# Nanobody mutations at a helical site on ribonuclease VapC

A helix-borne tryptophan, with leucines and charged side chains nearby, marks this site on the bacterial ribonuclease VapC. The binder is a nanobody, and residues are numbered sequentially along each chain, not by an antibody scheme. All structures and binding changes here are computed, with no laboratory measurement.

Target sequence: MSWLLDTNVLSEPHQRTPNRKVMDWLDAQPEAEMFVCAITLGELQSGAARLPEGPKRRRLLNWLNNDLRQRFAGRILPVDERVSLAWGNLLAANWRQPLPTVDSLIAATALAHGLTLATRNTQDMARTGASLFNPWEE

Starting nanobody: EVQLVESGGGLVQPGGSLRLSCTASGMTLFIIGMGWYRQAPGNQRELAATIENFRNTKYADSVKGRFTISRDKNTVYLQMNSLKPEDTAVYYCHLSRLGGGLDEVDYWGQGTQVTVSS

Modelled complex:
């Protein structure tokens, strides 16, 4: 099964006391089956850049910009034509109750590539029609 | 957890070569560094070589020019050339990863014996 990892899943190892179910789930998945939306890199960069100057900020930025991007080369999915058209369909299907923009772009990426979106926020994503998995609750 | 499995140690004559390998299994997405430390009998464990971000290498002065560290995803290699009796030690694979609270977490292999003797 191939996964699109949401920001909250990738951020869980950084928490003070990471959830064991999430860590075990991440550990069990083949790396080749995991994908990341380019927008998720932006969210991770924003979170890191807001940390105070210091060793923790430097470690996170270094990991994000040098390790994660190299490991996921070929599996970082852009908001390209394919994703944009899927996103347009999501906007049209939800025009009466608009989806949050970032969430809808991530869901459109999952839909366009036939991926299951791993996220804590399955309720926020429910209207997108994307396949969802919450590793906190499995 | 992360587990480290070393291989490639053994007995070799002075001037010979060995290639150590170490494969990390388990949660490896958050690796920030891998390397090799060594410990001769009666001595403290000391750095031999490290690699950060697939490219930032550091070597102990005693091995510089003779040892080469490299990394491919979850596997780190140590090419040891022109081996000397002084290189005799147990070589330990080391891995550091980004952990909770953005702290560095260290993992160690069980060690592989390298013996340089005629």
């Amino acid at each position: 099964m191939s996964w699109l990892l949401d920001t909250n899943v990738l951020s869980e190892p950084h928490q003070r006391t990471p959830n064991r179910k999430v860590m075990d789930w991440l550990d069990a998945q083949p790396e080749a089956e995991m994908f990341v939306c380019a927008i998720t890199l932006g969210e991770l960069q924003s979170g890191a850049a807001r940390l105070p100057e210091g060793p923790k900020r430097r470690r996170l930025l270094n990991w994000l910009n040098n390790d994660l991007r190299q490991r996921f080369a070929g599996r970082i999915l852009p908001v390209d034509e394919r994703v944009s058209l899927a996103w347009g369909n999501l906007l049209a299907a939800n025009w009466r109750q608009p989806l949050p923009t970032v969430d809808s772009l991530i869901a459109a990426t999952a839909l366009a590539h036939g991926l299951t979106l791993a996220t804590r926020n399955t309720q926020d994503m429910a209207r997108t029609g994307a396949s969802l998995f919450n590793p906190w609750e499995e | 957890e992360v587990q480290l499995v070393e291989s490639g140690g053994g007995l070799v004559q002075p001037g010979g070569s060995l290639r150590l390998s170490c494969t990390a299994s388990g949660m490896t997405l958050f690796i920030i560094g891998m390397g090799w430390y060594r410990q001769a009998p009666g001595n403290q464990r000391e750095l031999a070589a490290t690699i950060e971000n697939f490219r930032n290498t550091k070597y102990a002065d005693s091995v510089k020019g003779r040892f080469t560290i490299s990394r491919d995803k979850n596997t780190v290699y140590l090419q040891m050339n022109s081996l000397k009796p002084e290189d005799t030690a147990v070589y330990y694979c080391h891995l550091s990863r980004l952990g909770g609270g953005l702290d560095e977490v260290d993992y160690w292999g069980q060690g592989t014996q390298v013996t340089v003797s005629s």

Initially, the binder's CDR1 lies against target Trp63, CDR2 meets the stretch from Asn62 to Arg71, and CDR3 runs along Pro13 to Gln15 and Lys56 to Leu60. Every mutation is in the binder, and each trial is compared with the parent sequence, the best design so far.

## Trial 1: Phe54Ser and Arg55Gln

Predicted affinity is essentially unchanged by these CDR2 mutations, so the parent sequence stays. Ser54 gives up the ring's packing against target Asp67, Gln70 and Arg71, while position 55 makes no lasting contact either way. The ring seems dispensable, though new hydrogen bonds from binder Asn53 and Leu102 may compensate.

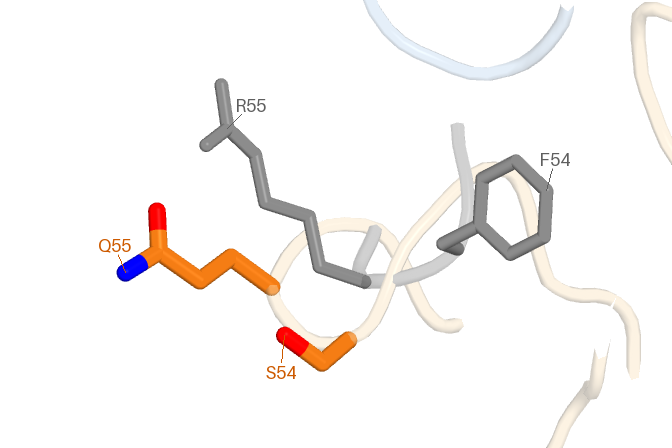
Phe54Ser and Arg55Gln, with old side chains gray and new ones orange; target residues, blue in other close-ups, are too distant to appear. These views use one predicted model apiece and draw its polar contacts as dashes; the discussion ignores those that don't recur across predictions.

## Trial 2: Leu29Glu and Gly100Thr

This pair is a far poorer predicted binder and cannot be placed reliably on the target. In CDR1, Leu29 nestles against target Glu31, Met34 and Phe72, probably an awkward spot for another acid. In CDR3, Gly100 makes a backbone hydrogen bond with target Pro13 that branched threonine might strain.

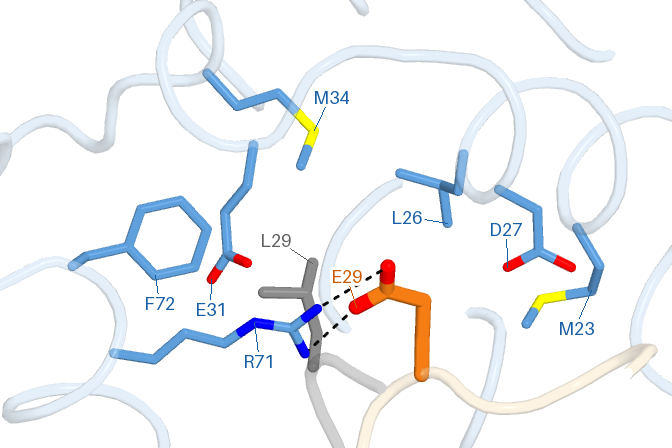
Leu29Glu with target residues including Glu31, Met34 and Phe72.

## Trial 3: Asn53Ser and Gly101Asp

Predicted affinity increases, and both mutations enter the parent sequence. In CDR2, Ser53 hydrogen-bonds to target Asp67, where asparagine engaged Asn62 and Asn66. In CDR3, Asp101 keeps glycine's backbone bonds to target His14, Gln15 and Lys56, adding a salt bridge with Lys56 and contact with Arg16. An acid suits these basic neighbors, but either mutation could supply the gain.

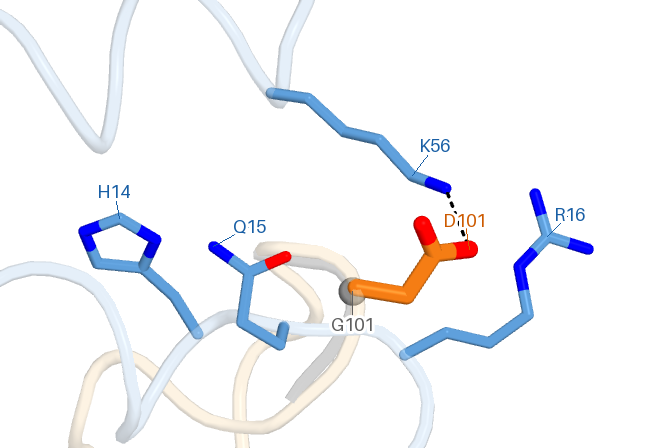
Gly101Asp with target His14, Gln15, Arg16 and Lys56.

## Trial 4: Asp101Gln and Leu102Asn

These CDR3 mutations are expected to reduce affinity sharply, leaving no trustworthy pose. Glutamine lacks the charge to pair with target Lys56, and asparagine is a small, polar substitute for a leucine resting against target His14, Lys56 and Leu60. Both losses may matter.

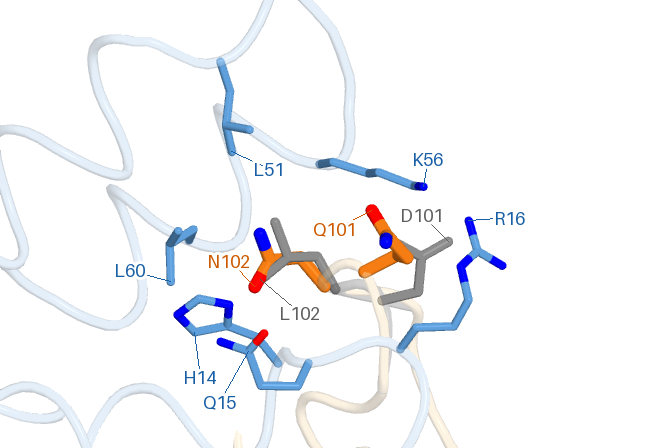
Asp101Gln and Leu102Asn with target residues including His14, Lys56 and Leu60.

## Trial 5: Phe54Leu and Gly99Glu

The pair is predicted to destabilize the complex severely, and the binder's placement becomes uncertain. Phe54 touches target Asp67 and Gln70, while Gly99 only grazes Pro13 and His14. Since serine was tolerated at 54, suspicion falls on Gly99Glu, which may disturb the shape of CDR3.

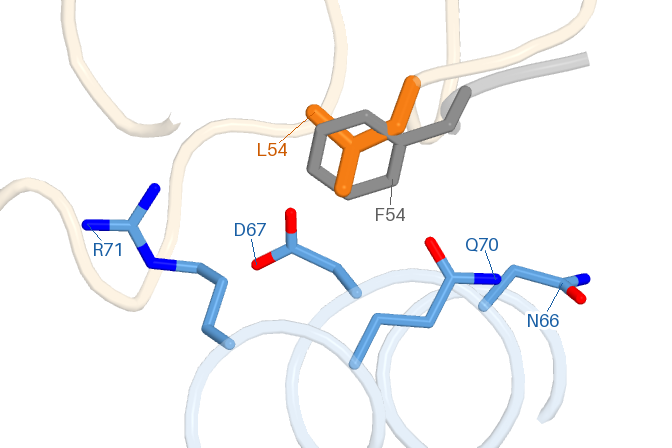
Phe54Leu with target Asn66, Asp67, Gln70 and Arg71.

## Trial 6: Leu29Gln

Predicted affinity decreases steeply with this single mutation, and no dependable pose emerges. Leu29 sits against target Glu31 and Phe72, with its backbone bonded to Trp63. Glutamine is similar in size but polar, suggesting that this spot needs a hydrophobic side chain.

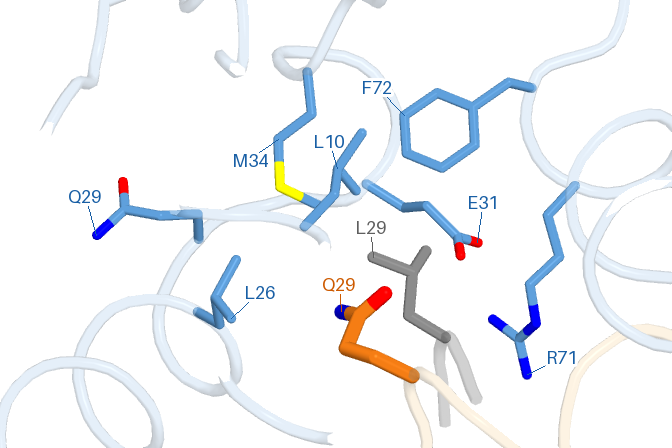
Leu29Gln with target residues including Leu26, Glu31 and Phe72.

## Trial 7: Gly99Ser and Gly100Ala

The result is a much poorer predicted binder. Ser99 only brushes target His14. Ala100 touches target Gln15 and Arg16, but its backbone bond shifts from Pro13 to His14, and binder Asp101 loses its backbone bonds to His14 and Gln15. Even small side chains appear to push this loop out of register.

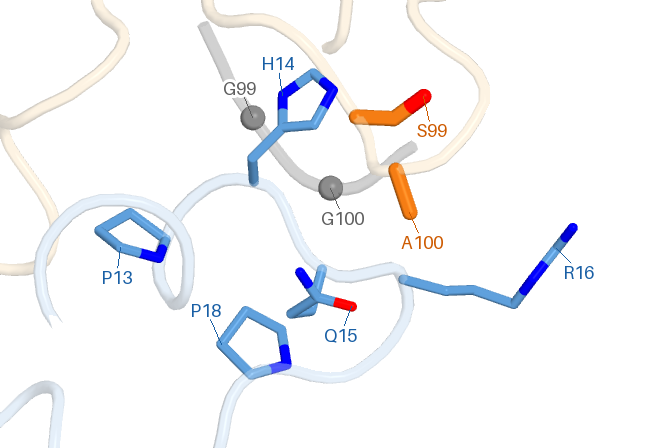
Gly99Ser and Gly100Ala with target Pro13, His14, Gln15, Arg16 and Pro18.

## Trial 8: Thr28Ala and Asp101Gly

Together these are expected to reduce affinity greatly. In CDR1, Ala28 hardly reaches target Arg71, to which Thr28 made a backbone hydrogen bond. Gly101 retains its backbone bonds but loses the salt bridge with target Lys56 and the contact with Arg16. That fits a useful role for aspartate without isolating it.

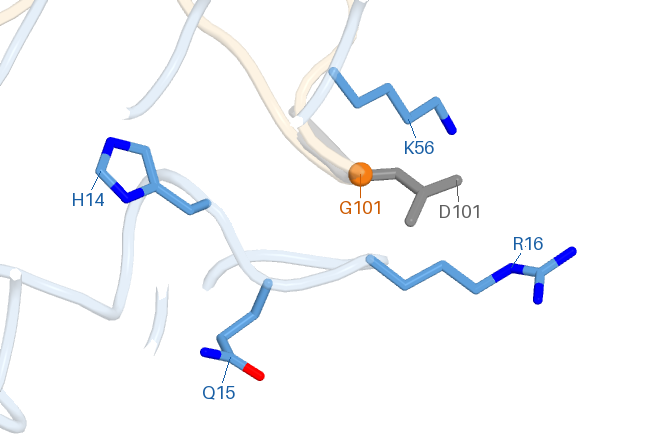
Asp101Gly with target His14, Gln15, Arg16 and Lys56.

## Trial 9: Leu29Val and Leu98Thr

Predicted affinity drops sharply, with no reliable docking. Valine is hydrophobic but may be too short to reach target Phe72 as Leu29 does. In CDR3, Leu98 fits among target His14, Arg59, Leu60 and Trp63, a space that smaller, polar threonine would probably fill poorly.

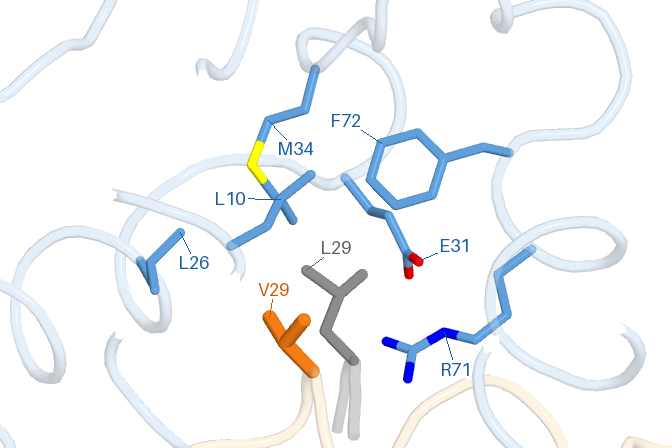
Leu29Val with target residues including Glu31, Met34 and Phe72.

## Trial 10: Lys58Asn and Glu104Val

This variant is a better predicted binder and becomes the parent sequence. Position 58 in CDR2 has no steady target contact before or after, and Val104 in CDR3 leans on target Arg59 as glutamate did. The binder's framework Arg71 even loses its salt bridge with target Asp67, so the contacts do not explain the gain.

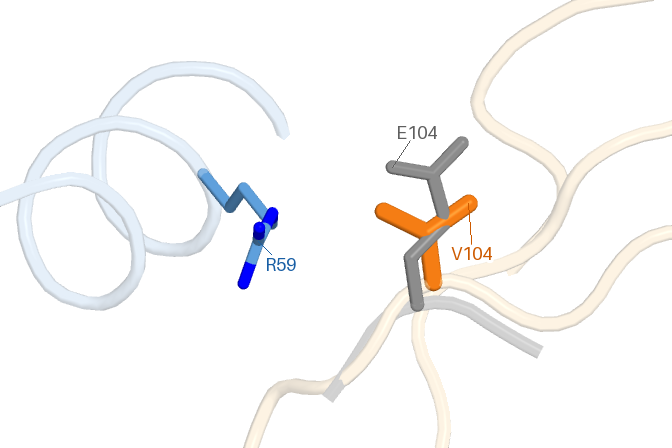
Glu104Val with target Arg59.

## Trial 11: Phe30Thr and Leu98Tyr

These mutations are predicted to destabilize the complex badly, and the pose is unresolved. Phe30 in CDR1 and Leu98 both touch target His14 and Trp63. Threonine likely leaves a gap where the ring was, while tyrosine may crowd the leucine's space.

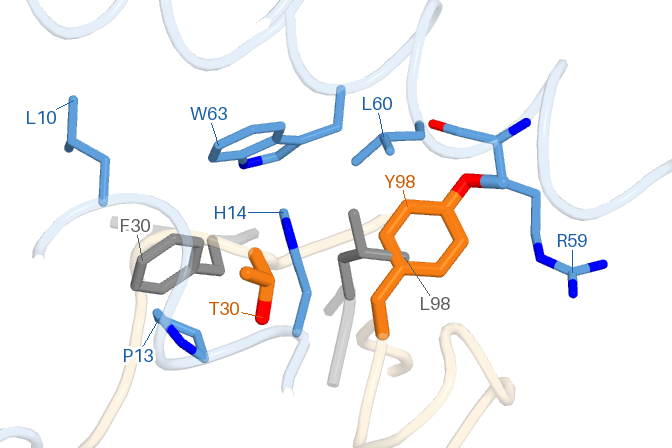
Phe30Thr and Leu98Tyr with target residues including Pro13, His14 and Trp63.

## Trial 12: Phe54Trp and Gly99Asp

Predicted affinity decreases greatly. Trp54 keeps phenylalanine's contacts with target Gln70 and Arg71, while Asp99 loses glycine's light touch on Pro13 and His14. CDR1 contacts shift, and binder Asn74 loses its hydrogen bond to target Arg71. Replacing Gly99 is again a plausible cause, though the larger ring may contribute.

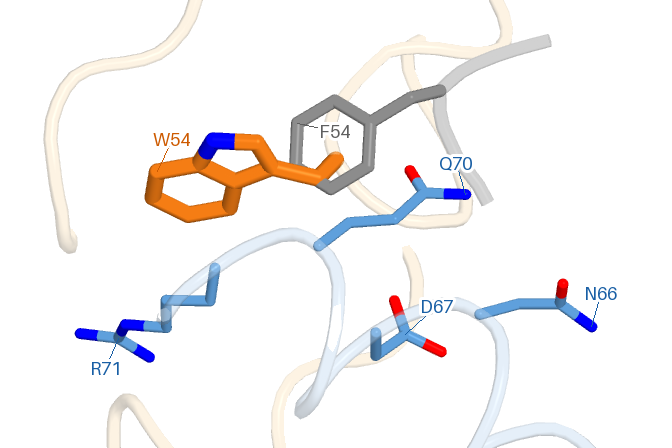
Phe54Trp with target Asn66, Asp67, Gln70 and Arg71.

## Trial 13: Phe30Leu and Ser53Arg

This combination is a far poorer predicted binder. Leu30 still meets target Pro13 and Trp63 but misses His14, and Arg53 touches target Asn66 without serine's bond to Asp67. Binder Ile32 also leaves target Trp63, and binder Gly100 loses its backbone bond to Pro13, suggesting a broader loosening.

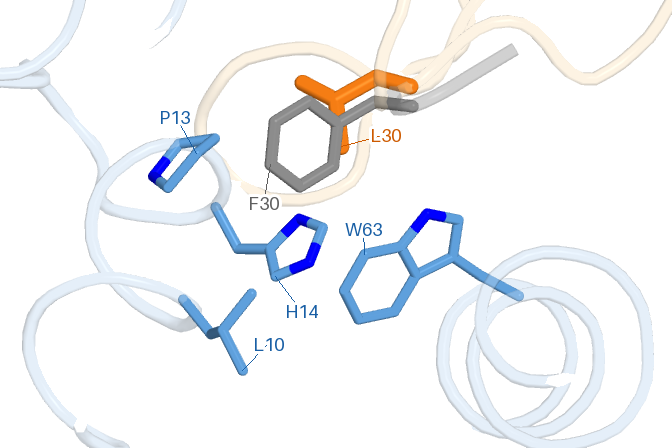
Phe30Leu with target Leu10, Pro13, His14 and Trp63.

## Trial 14: Ile31Lys and Leu98Ser

A large reduction in affinity is expected, and no convincing pose is found. Ile31 in CDR1 only skims target Trp63 and Asp67, whereas serine strips most of Leu98's hydrophobic bulk from beside target Leu60 and Trp63. The latter looks more costly, although lysine adds a charge near target arginines.

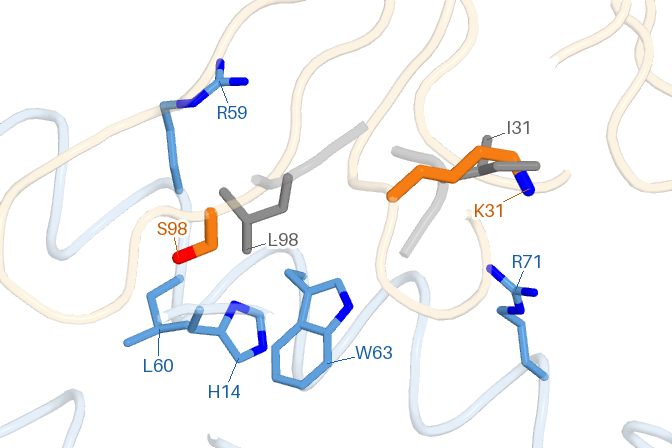
Ile31Lys and Leu98Ser with target His14, Arg59, Leu60, Trp63 and Arg71.

## Trial 15: Leu29Thr and Ser53His

Predicted affinity falls steeply. Thr29 still touches target Phe72 but loses the contact with Glu31 and the backbone bond to Trp63. His53 preserves the hydrogen bond to target Asp67 and adds packing with Asn62, which makes the shorter, more polar residue at 29 the likelier cause.

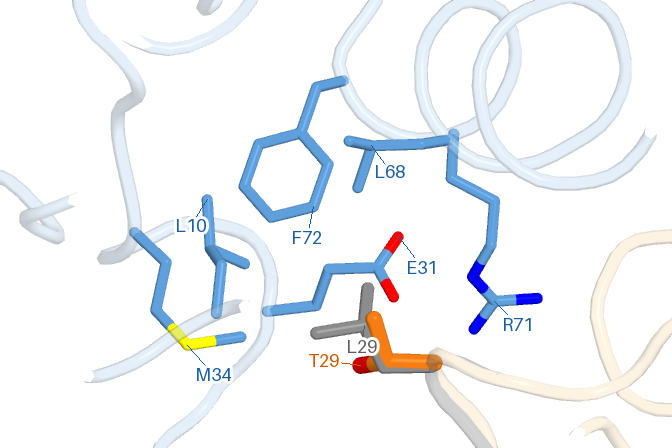
Leu29Thr with target residues including Glu31, Met34 and Phe72.

## Trial 16: Ser53Asn and Val104Glu

Restoring these two starting residues gives a poorer predicted binder. Asn53 bonds to target Asn62 instead of Asp67, and Glu104 keeps the contact with target Arg59. Binder Arg71 regains its salt bridge with target Asp67, which does not make up the difference. Either reversion could be responsible.

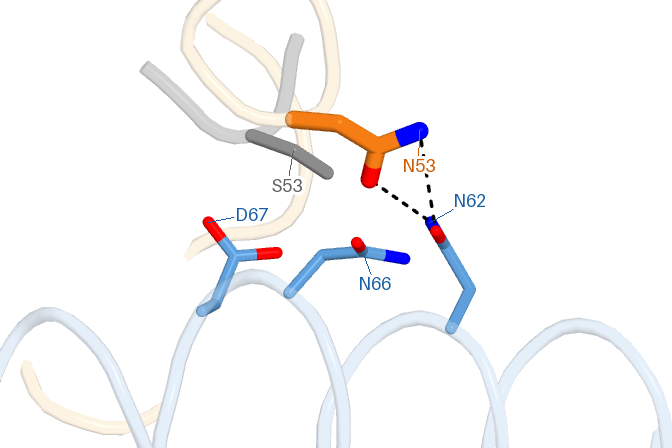
Ser53Asn with target Asn62, Asn66 and Asp67.

## Trial 17: Phe30Tyr

This mutation is expected to enhance affinity and joins the parent sequence. Tyr30 keeps the ring's contacts with target Pro13, His14 and Trp63 and adds a hydrogen bond to the backbone of target Leu10. The hydroxyl probably supplies the gain by finding a polar partner without sacrificing aromatic packing.

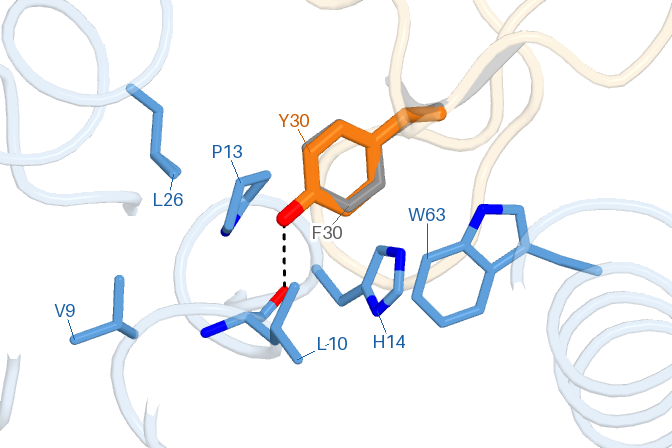
Phe30Tyr with target residues including Leu10, Pro13, His14 and Trp63.

## Trial 18: Gly26Pro

Predicted affinity decreases, so the parent sequence stays. In CDR1, Pro26 presses against target Asp27, which glycine only grazed, but distant binder Asp101 loses a salt bridge with target Arg16. Proline's rigidity may shift the fit, though the contacts leave the link unclear.

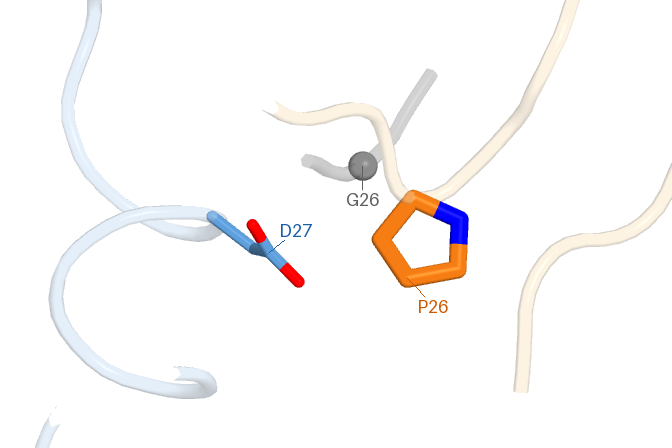
Gly26Pro with target Asp27.

## What this target wants from a binder

The best design comes from trial 17 and carries Phe30Tyr, Asn53Ser, Lys58Asn, Gly101Asp and Glu104Val. It is a far better predicted binder than the start, with a confidently modelled interface.

Final nanobody: EVQLVESGGGLVQPGGSLRLSCTASGMTLYIIGMGWYRQAPGNQRELAATIESFRNTNYADSVKGRFTISRDKNTVYLQMNSLKPEDTAVYYCHLSRLGGDLDVVDYWGQGTQVTVSS

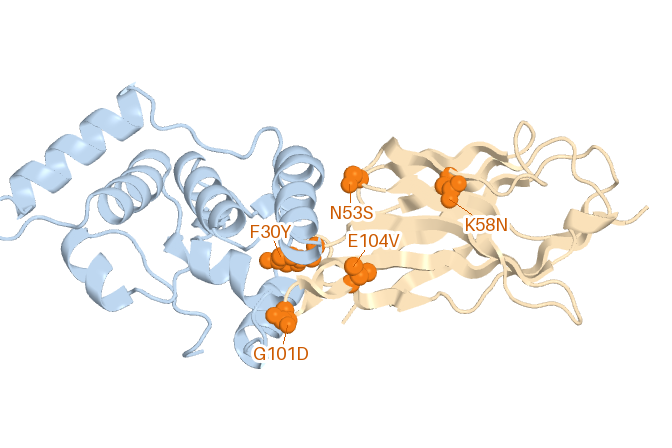
The final complex, with the target pale blue, the binder pale orange and the mutated side chains as orange spheres.

The predictions favor hydrophobic and aromatic contacts around target Trp63. The clearest evidence, from single mutations, supports binder Leu29 against target Phe72, and binder Tyr30 with its hydrogen bond to the target's Leu10 backbone.

Paired mutations suggest the rest. In CDR3, the predictions favor medium-sized hydrophobic leucines at 98 and 102 beside target Leu60, glycines at 99 and 100 so the backbone can follow target Pro13 to Gln15, and aspartate at 101 facing target Arg16 and Lys56. Binder Ser53 near target Asp67 is worth keeping, as are Asn58 and Val104, whose contribution is unexplained. Binder positions 54 and 55 tolerate at least serine and glutamine.

The predictions argue against polar or shortened side chains at binder 29 and 98, a bulky ring at 98, losing the ring at 30, any side chain at 99 or 100, and proline at 26.